Designing a minibinder for an actinomycete SnoaL-like domain-containing protein

The surface this binder covers on its target, a SnoaL-like domain-containing protein from Actinomycetes, is formed mostly by loops and helices and mixes aromatic, aliphatic and polar residues. The effects described here come from a structure prediction model, so structures and outcomes alike are computed and may not match real binding.

Target sequence: MPPPTAPEDVYRHGLRLLLDKDIPAWVDLWDPDGVFEFPFAPDGWPARLEGKAAVADYMRGYPDHIDLHDFPHVEIHRTTVPETVVVEMRGVGRLVDSGTSFDMTYIAVVTVQNGLFTHYRDYWNPLVLLQEPASDFTGRNPR

Starting binder, 63 residues in four helices: MKTLKERRREMHKKYPLFEMITVMAGGNFDDETLERLLNAYEELVEEKGENVTANELSRRADR

The two are predicted to dock like this:
């Protein structure tokens, strides 16, 4: 079966590969010069990866630390730029070492050309990193 | 003698915030970077307790 080329289809295929924990196949969806960004990354942590090799290095250990279970909500919005879509999504899973469950809603802005990711902005939600024990917040994700 | 991977796993189990920061904000670390992060978090916990921010961790690890 030929690989998908429309941005929505490439993106959904990528989610399937992440659920299957097939990181090499997921990396194969990337253009050699593709750019992976994390616009809400805290200062001092990776915010931009230039090129497929950098993306592969970043993702190599993903299943060792994140056990992704499902994407219960995925809504893909076409934009006035045909190659670019905006994705609203919810991902659920577990952090492998502690067994802590996660349930996160986030947005991605993704450009696909010739069936490959050329630009992927992952606006993951950094509020999960601000958990602290306080009288009105006791360590749960506020979402 | 514990490996860095074993040490990381123990730190993840002991400190949920460390796990969340390094897994969600990080990515794949080489051994030198991972060791710096592990040492930095332990130092910060000893100094101020478990509520260590991602920015504090990065700054201490870069020392």
């Amino acid at each position: 079966m030929p690989p998908p080329t429309a941005p929505e289809d490439v993106y959904r295929h990528g989610l399937r590969l992440l659920l299957d924990k097939d990181i090499p196949a997921w990396v194969d969806l990337w253009d050699p010069d593709g750019v992976f960004e994390f616009p809400f990354a805290p200062d001092g942590w990776p915010a931009r990866l230039e090129g497929k090799a950098a993306v592969a290095d970043y993702m190599r250990g993903y299943p060792d630390h994140i056990d992704l279970h499902d994407f219960p909500h995925v809504e893909i919005h076409r934009t006035t730029v045909p190659e670019t879509v905006v994705v609203e999504m919810r991902g659920v899973g577990r952090l492998v070492d502690s067994g802590t469950s996660f349930d996160m809603t986030y947005i991605a802005v993704v450009t696909v050309q010739n069936g490959l990711f050329t630009h992927y902005r992952d606006y993951w939600n950094p509020l999960v990193l601000l958990q602290e024990p306080a009288s009105d917040f006791t360590g749960r994700n506020p979402r | 003698m514990k490996t860095l991977k074993e040490r990381r796993r123990e730190m993840h189990k002991k400190y949920p915030l460390f796990e969340m920061i390094t897994v969600m904000a990080g990515g794949n670390f080489d051994d030198e970077t991972l060791e710096r992060l592990l040492n930095a978090y332990e130092e910060l916990v000893e100094e101020k307790g478990e509520n260590v921010t991602a920015n504090e961790l990065s700054r201490r690890a870069d020392r």

Each variant changes binder residues in the running best, which is initially the starting design.

1. Q: What does p.His12Ser/p.Ile21Tyr do to binding?

A: The variant is predicted to bind much more weakly. In helix 1, Ser12 still touches target Asp97 but lacks histidine's hydrogen bond, probably because it is shorter. In helix 2, Tyr21 adds a backbone hydrogen bond to target Trp45 and reaches Leu129, yet binder Arg8 leaves target His65.

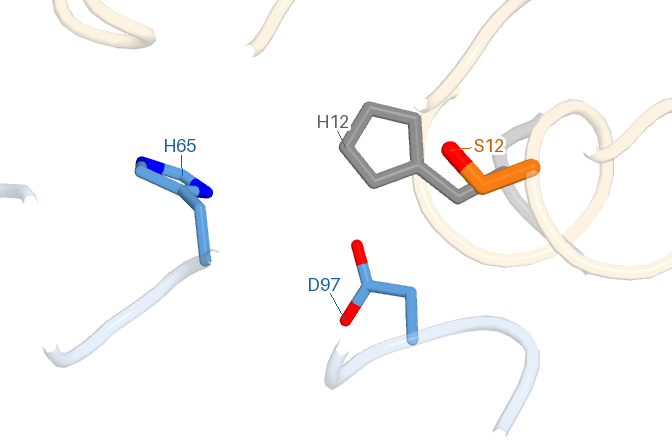
Close-up of p.His12Ser, with the old side chain gray, the new one orange, and target His65 and Asp97 blue. Throughout, dashed lines are the polar contacts of just the one model drawn; the text follows the consensus of the predictions, so the two can differ.

2. Q: How does p.Arg8Asn/p.Asn51Arg/p.Ala54Gly fare?

A: Much weaker binding is predicted. Asn8 loses arginine's hydrogen bond and packing with target His65, and Arg51, in a loop, finds no lasting partner. In helix 4, Ala54 rests against target Pro42 and Trp45, whereas glycine, lacking the methyl group, only grazes them.

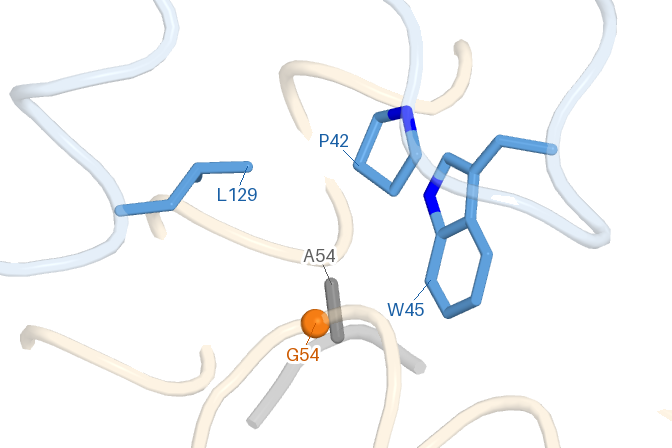
The p.Ala54Gly change beside target Pro42, Trp45 and Leu129.

3. Q: What follows from p.Leu17Tyr/p.Asn55Arg?

A: This pair is predicted to bind far more weakly. Where leucine in helix 2 hardly meets the target, Tyr17 hydrogen-bonds to the backbone of target Leu129 and Leu130. However, Arg55 gives up asparagine's bond to the target Asp43 backbone, and binder Arg8 leaves target His65. These losses may outweigh the gain.

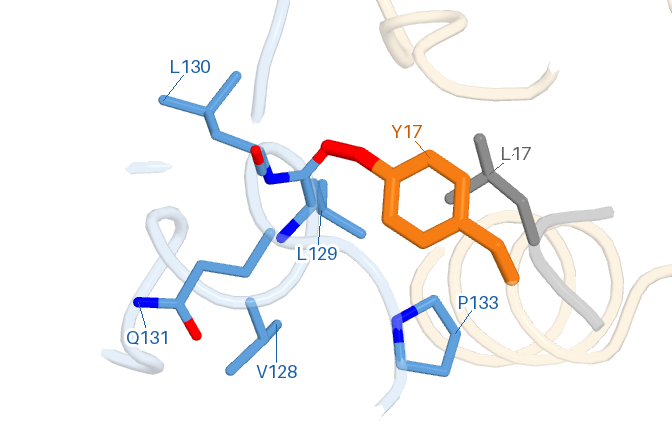
The p.Leu17Tyr change near target Leu129, Leu130 and Pro133.

4. Q: How does p.Met20Leu/p.Ala54Val/p.Ser58Gln compare with the running best?

A: It is predicted to bind much more weakly. Leu20 in helix 2 keeps methionine's target partners, Leu95, Val128 and Leu129. In helix 4, Val54 loses the backbone hydrogen bond to target Trp45, and Gln58 loses both Trp45 contact and serine's bond to the target Gly44 backbone. Added bulk may keep this helix from seating closely.

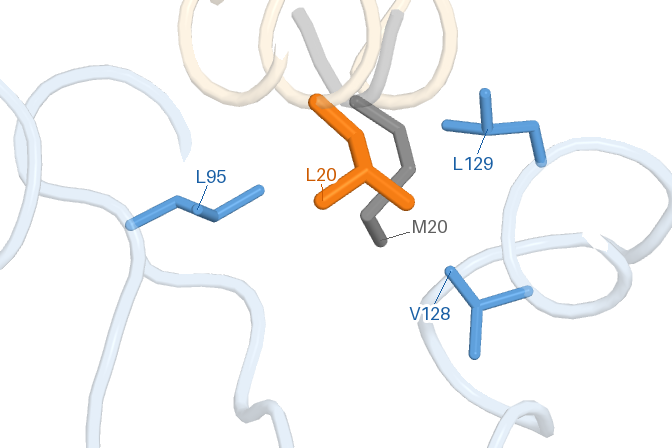
The p.Met20Leu change among target Leu95, Val128 and Leu129.

5. Q: What happens with p.Ala54Val/p.Asn55Arg?

A: Predicted binding is weaker. Val54 trades target Trp45 for Leu129, and Arg55 again loses the bond to target Asp43. The drop is smaller than in variants 3 and 4, suggesting that their other changes carry costs too.

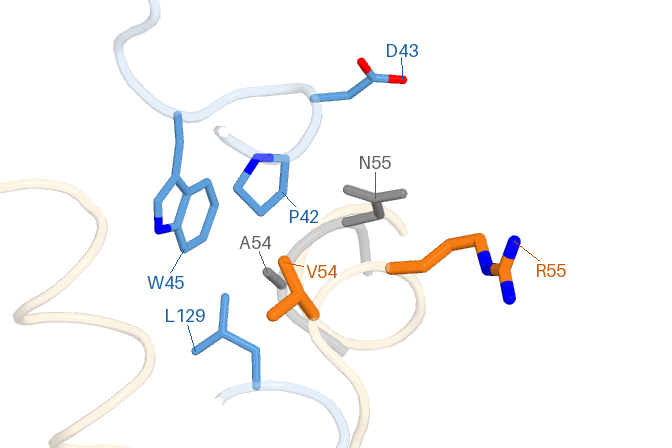
The p.Ala54Val/p.Asn55Arg changes with target Pro42, Asp43, Trp45 and Leu129.

6. Q: What is the effect of p.His12Leu/p.Met20Gln/p.Ile21Ser?

A: The design is predicted to bind far more weakly. It cannot be placed reliably, so its new contacts are unknown. Leucine cannot reproduce histidine's hydrogen bond to target Asp97, and the other changes remove nonpolar side chains that lie against target Leu95, Val128, Leu129 and Trp45. Any of these could contribute.

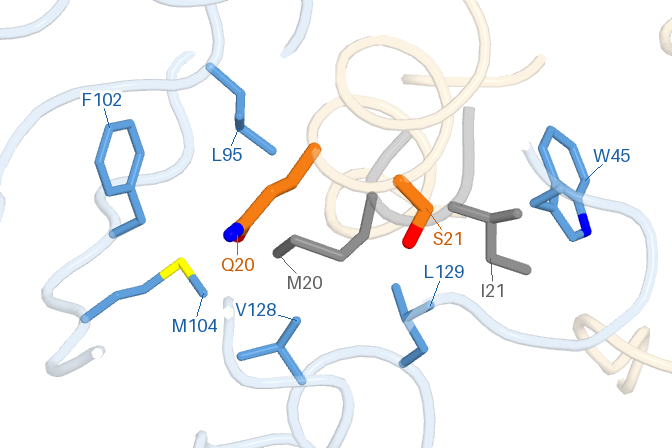
The p.Met20Gln/p.Ile21Ser changes laid onto the earlier design's pose, with target Trp45, Leu95, Val128 and Leu129.

7. Q: Where does p.Arg8Lys/p.Lys13Glu/p.Asn55Gly leave the binder?

A: It is predicted to bind more weakly. Lys8 only brushes target His65, and Gly55 has no side chain to bond with target Asp43. In helix 1, Glu13 loses most of lysine's contact with target Asp97, plausibly through charge repulsion.

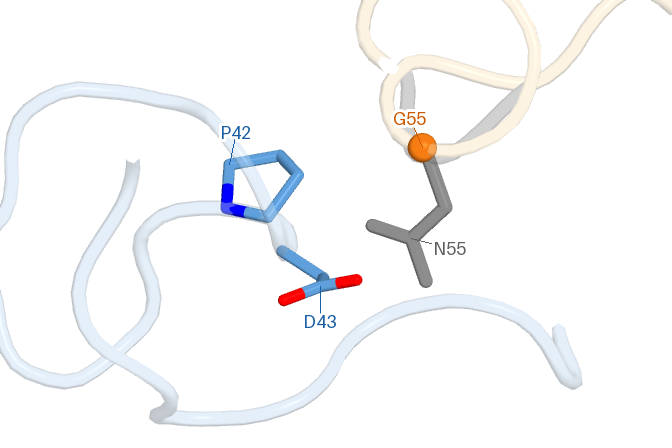
The p.Asn55Gly change beside target Pro42 and Asp43.

8. Q: What comes of p.Arg9Ser/p.Glu19Asn/p.Phe29Tyr?

A: The prediction is much weaker binding. Ser9 in helix 1 loses arginine's salt bridge to target Asp97. Asn19 in helix 2 removes a negative charge near that aspartate, but also a hydrogen bond to its backbone. Loop residue Tyr29 retains little of phenylalanine's contact with target Trp45.

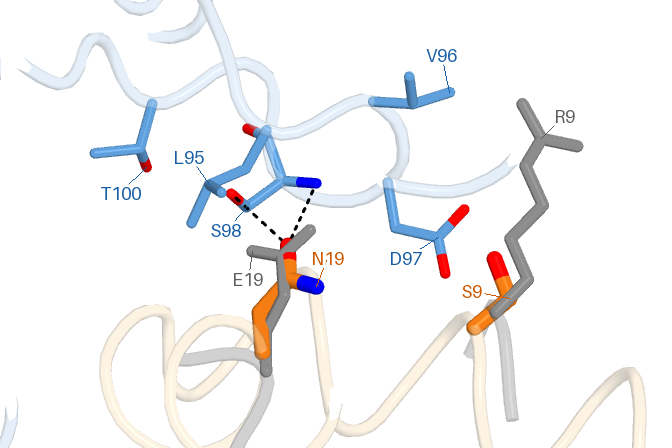
The p.Arg9Ser/p.Glu19Asn changes near target Leu95, Asp97 and Ser98.

9. Q: How does binding respond to p.Arg9His/p.Leu57Phe?

A: It is predicted to weaken greatly. His9 hydrogen-bonds to target Asp97 but, being mostly neutral, offers no salt bridge. In helix 4, Phe57 loses leucine's contact with target Trp45, perhaps because the rigid ring fits poorly.

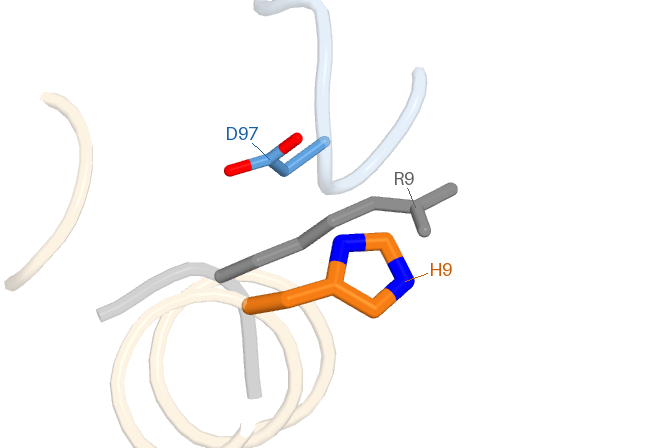
The p.Arg9His change with target Asp97.

10. Q: What does p.Asn28Thr/p.Leu37Val/p.Ser58Lys do?

A: This variant is predicted to bind more tightly and becomes the running best, carrying all three changes forward. Loop residue Thr28 keeps asparagine's bonds to target Asp57 and Tyr58 and adds others to the backbone of Tyr58 and Gly61. Val37 in helix 3 loses leucine's contact with target Trp45, while Lys58 lies against target Gly44 and Trp45 without serine's hydrogen bond. The richer network at Thr28 may explain the gain, though no variant isolates it.

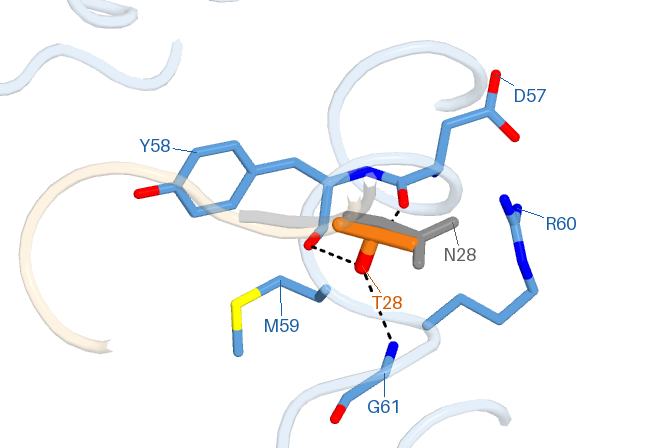
The p.Asn28Thr change beside target Asp57, Tyr58 and Gly61.

11. Q: How does p.Glu19Asp/p.Met24Tyr compare with the running best?

A: It is predicted to bind far more weakly, with no dependable placement to explain why. In helix 2, Glu19 hydrogen-bonds to target Ser98, and Met24 sits against target Met104 and Trp124. Aspartate may be too short, or tyrosine too bulky.

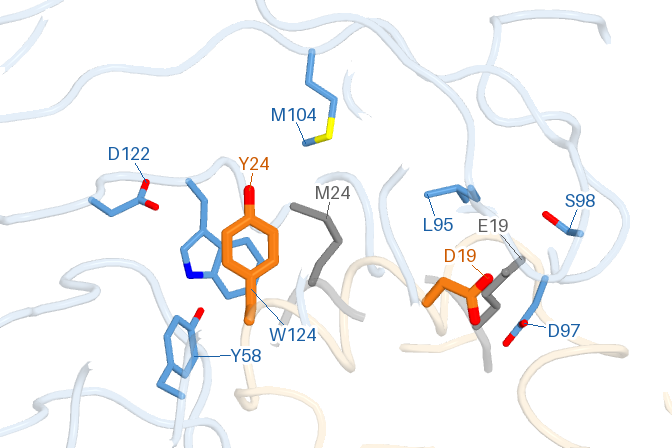
The p.Glu19Asp/p.Met24Tyr changes with target Asp97, Ser98, Met104 and Trp124.

12. Q: What about p.Lys13Gln/p.Met24Ile?

A: Much weaker binding is expected. Gln13 keeps little of lysine's contact with target Asp97. Ile24 leaves target Met104 while gaining Trp45 and a backbone bond to Tyr58, and the binder shifts, parting its Arg8 from target His65. A branched side chain may lack methionine's flexible reach.

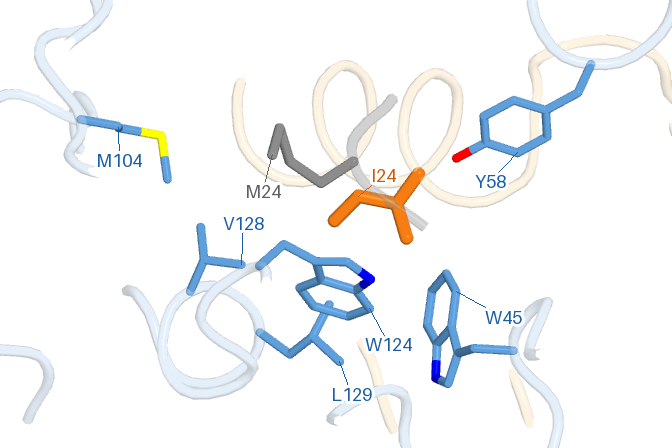
The p.Met24Ile change among target Trp45, Tyr58, Met104 and Trp124.

13. Q: What results from p.Val23Leu/p.Lys58Asp?

A: The pair is predicted to bind much more weakly. Leu23 in helix 2 adds target Tyr62 and Phe102 to valine's partners, His65 and Ile66. However, Asp58 loses target Trp45, and binder Ala25 loses target Pro42. The extra bulk or the shorter, acidic side chain may disturb the fit.

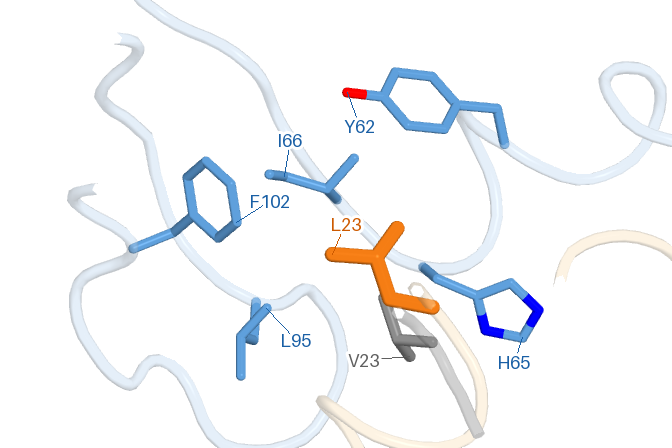
The p.Val23Leu change among target Tyr62, His65, Ile66 and Phe102.

14. Q: How does p.Met20Arg/p.Asn55Gly fare?

A: Tighter binding is predicted, and both changes enter the running best. Methionine's packing against target Val128 and Leu129 gives way to hydrogen bonds from Arg20 to the backbone of target Val128 and Leu130. Arginine's long, donor-rich side chain suits backbone carbonyls. Gly55 loses the bond to target Asp43, as in variant 7, so Arg20 seems the likelier cause, though it is not tested alone.

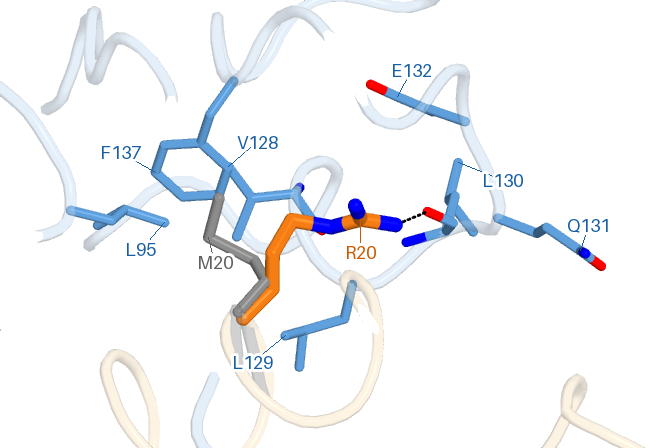
The p.Met20Arg change near target Val128, Leu129 and Leu130.

15. Q: What is the effect of p.Arg8Met/p.Glu19Gln/p.Gly27Met?

A: This design is predicted to bind far more weakly. Met8 touches target His65 without arginine's hydrogen bond. Gln19 keeps the bonds to target Ser98, and Met27, replacing a loop glycine with little contact, reaches target Gly61, Tyr62 and His65. Yet binder Arg20 loses both its bonds to the target backbone, which may help offset those additions.

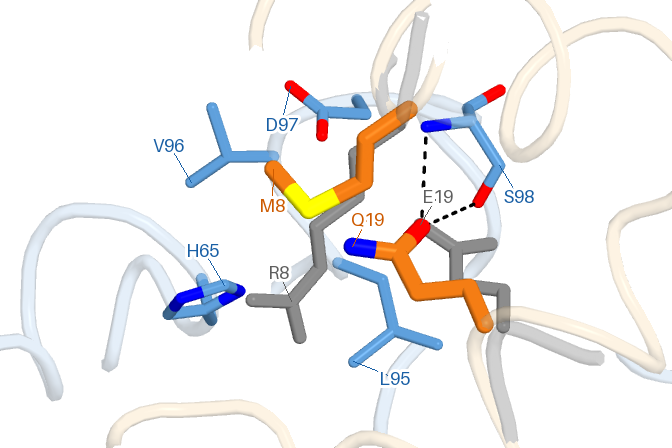
The p.Arg8Met/p.Glu19Gln changes with target His65, Asp97 and Ser98.

16. Q: What happens with p.Val23Gln/p.Thr28Leu?

A: Predicted binding is much weaker. Gln23 exchanges target His65 for Leu95. Leu28 leans on target Pro46 and Tyr58 but loses all of threonine's hydrogen bonds to the target backbone, suggesting that this site prefers a small polar group.

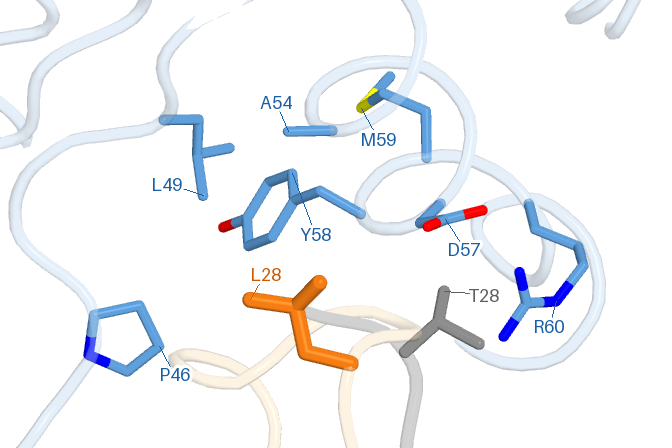
The p.Thr28Leu change beside target Pro46, Asp57 and Tyr58.

17. Q: What follows from p.Arg20Val/p.Ala25Tyr/p.Ala54Leu?

A: The variant is predicted to bind much more weakly. Val20 cannot form arginine's hydrogen bonds. Ala25 in helix 2 nestles among target Pro42, Trp45 and Trp124, whereas tyrosine only skims the surface. Leu54 loses target Pro42 and the backbone bond to Trp45. Both alanine sites appear short of room.

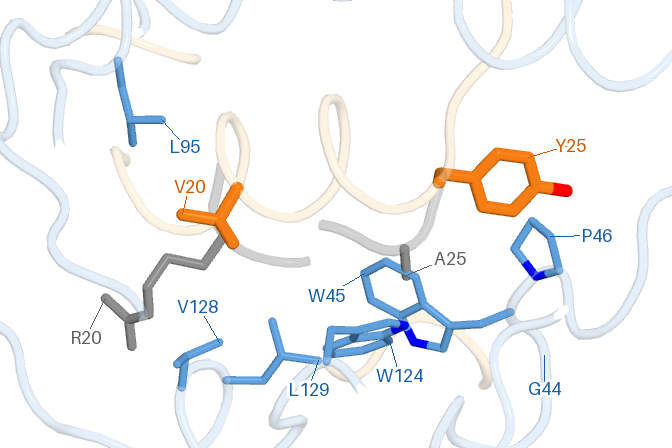
The p.Arg20Val/p.Ala25Tyr changes with target Trp45, Trp124, Val128 and Leu129.

The best design overall is variant 14, which carries p.Met20Arg/p.Asn28Thr/p.Leu37Val/p.Asn55Gly/p.Ser58Lys. It is predicted to bind more tightly than the start, with a confidently modelled interface.

Final sequence: MKTLKERRREMHKKYPLFERITVMAGGTFDDETLERVLNAYEELVEEKGENVTAGELKRRADR

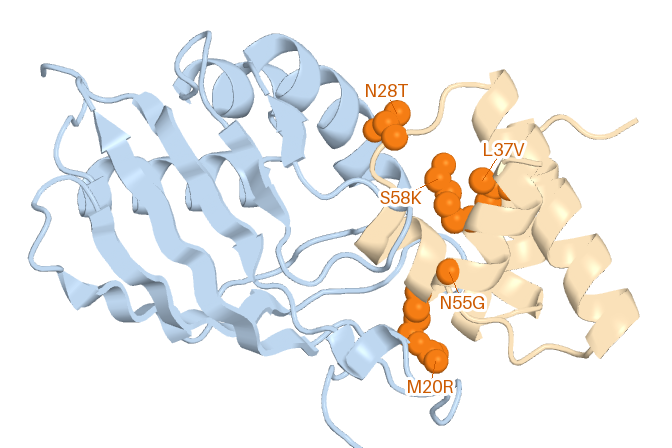
The final complex, with the target pale blue, the binder pale orange, and side chains that differ from the start as orange spheres.

Because changes always come in groups, what this target wants at any one position is an inference. The predictions favor close nonpolar packing around target Trp45, supplied by binder Ile21, Phe29, Leu57 and the stem of Lys58, with small alanines at 25 and 54. Nearby, they favor compact Val23 against target His65 and Ile66, and flexible Met24 against target Phe102, Met104, Trp124, Val128 and Leu129.

Around this core, the predictions favor polar anchors: binder Arg8 on target His65, binder Arg9, His12 and Lys13 around target Asp97, and binder Glu19 on target Ser98. Both improvements include side chains that donate hydrogen bonds to the target backbone, Thr28 and Arg20. The predictions disfavor enlarging the two alanines, replacing Met24, or stripping away these anchors, even when a variant gains new contacts elsewhere.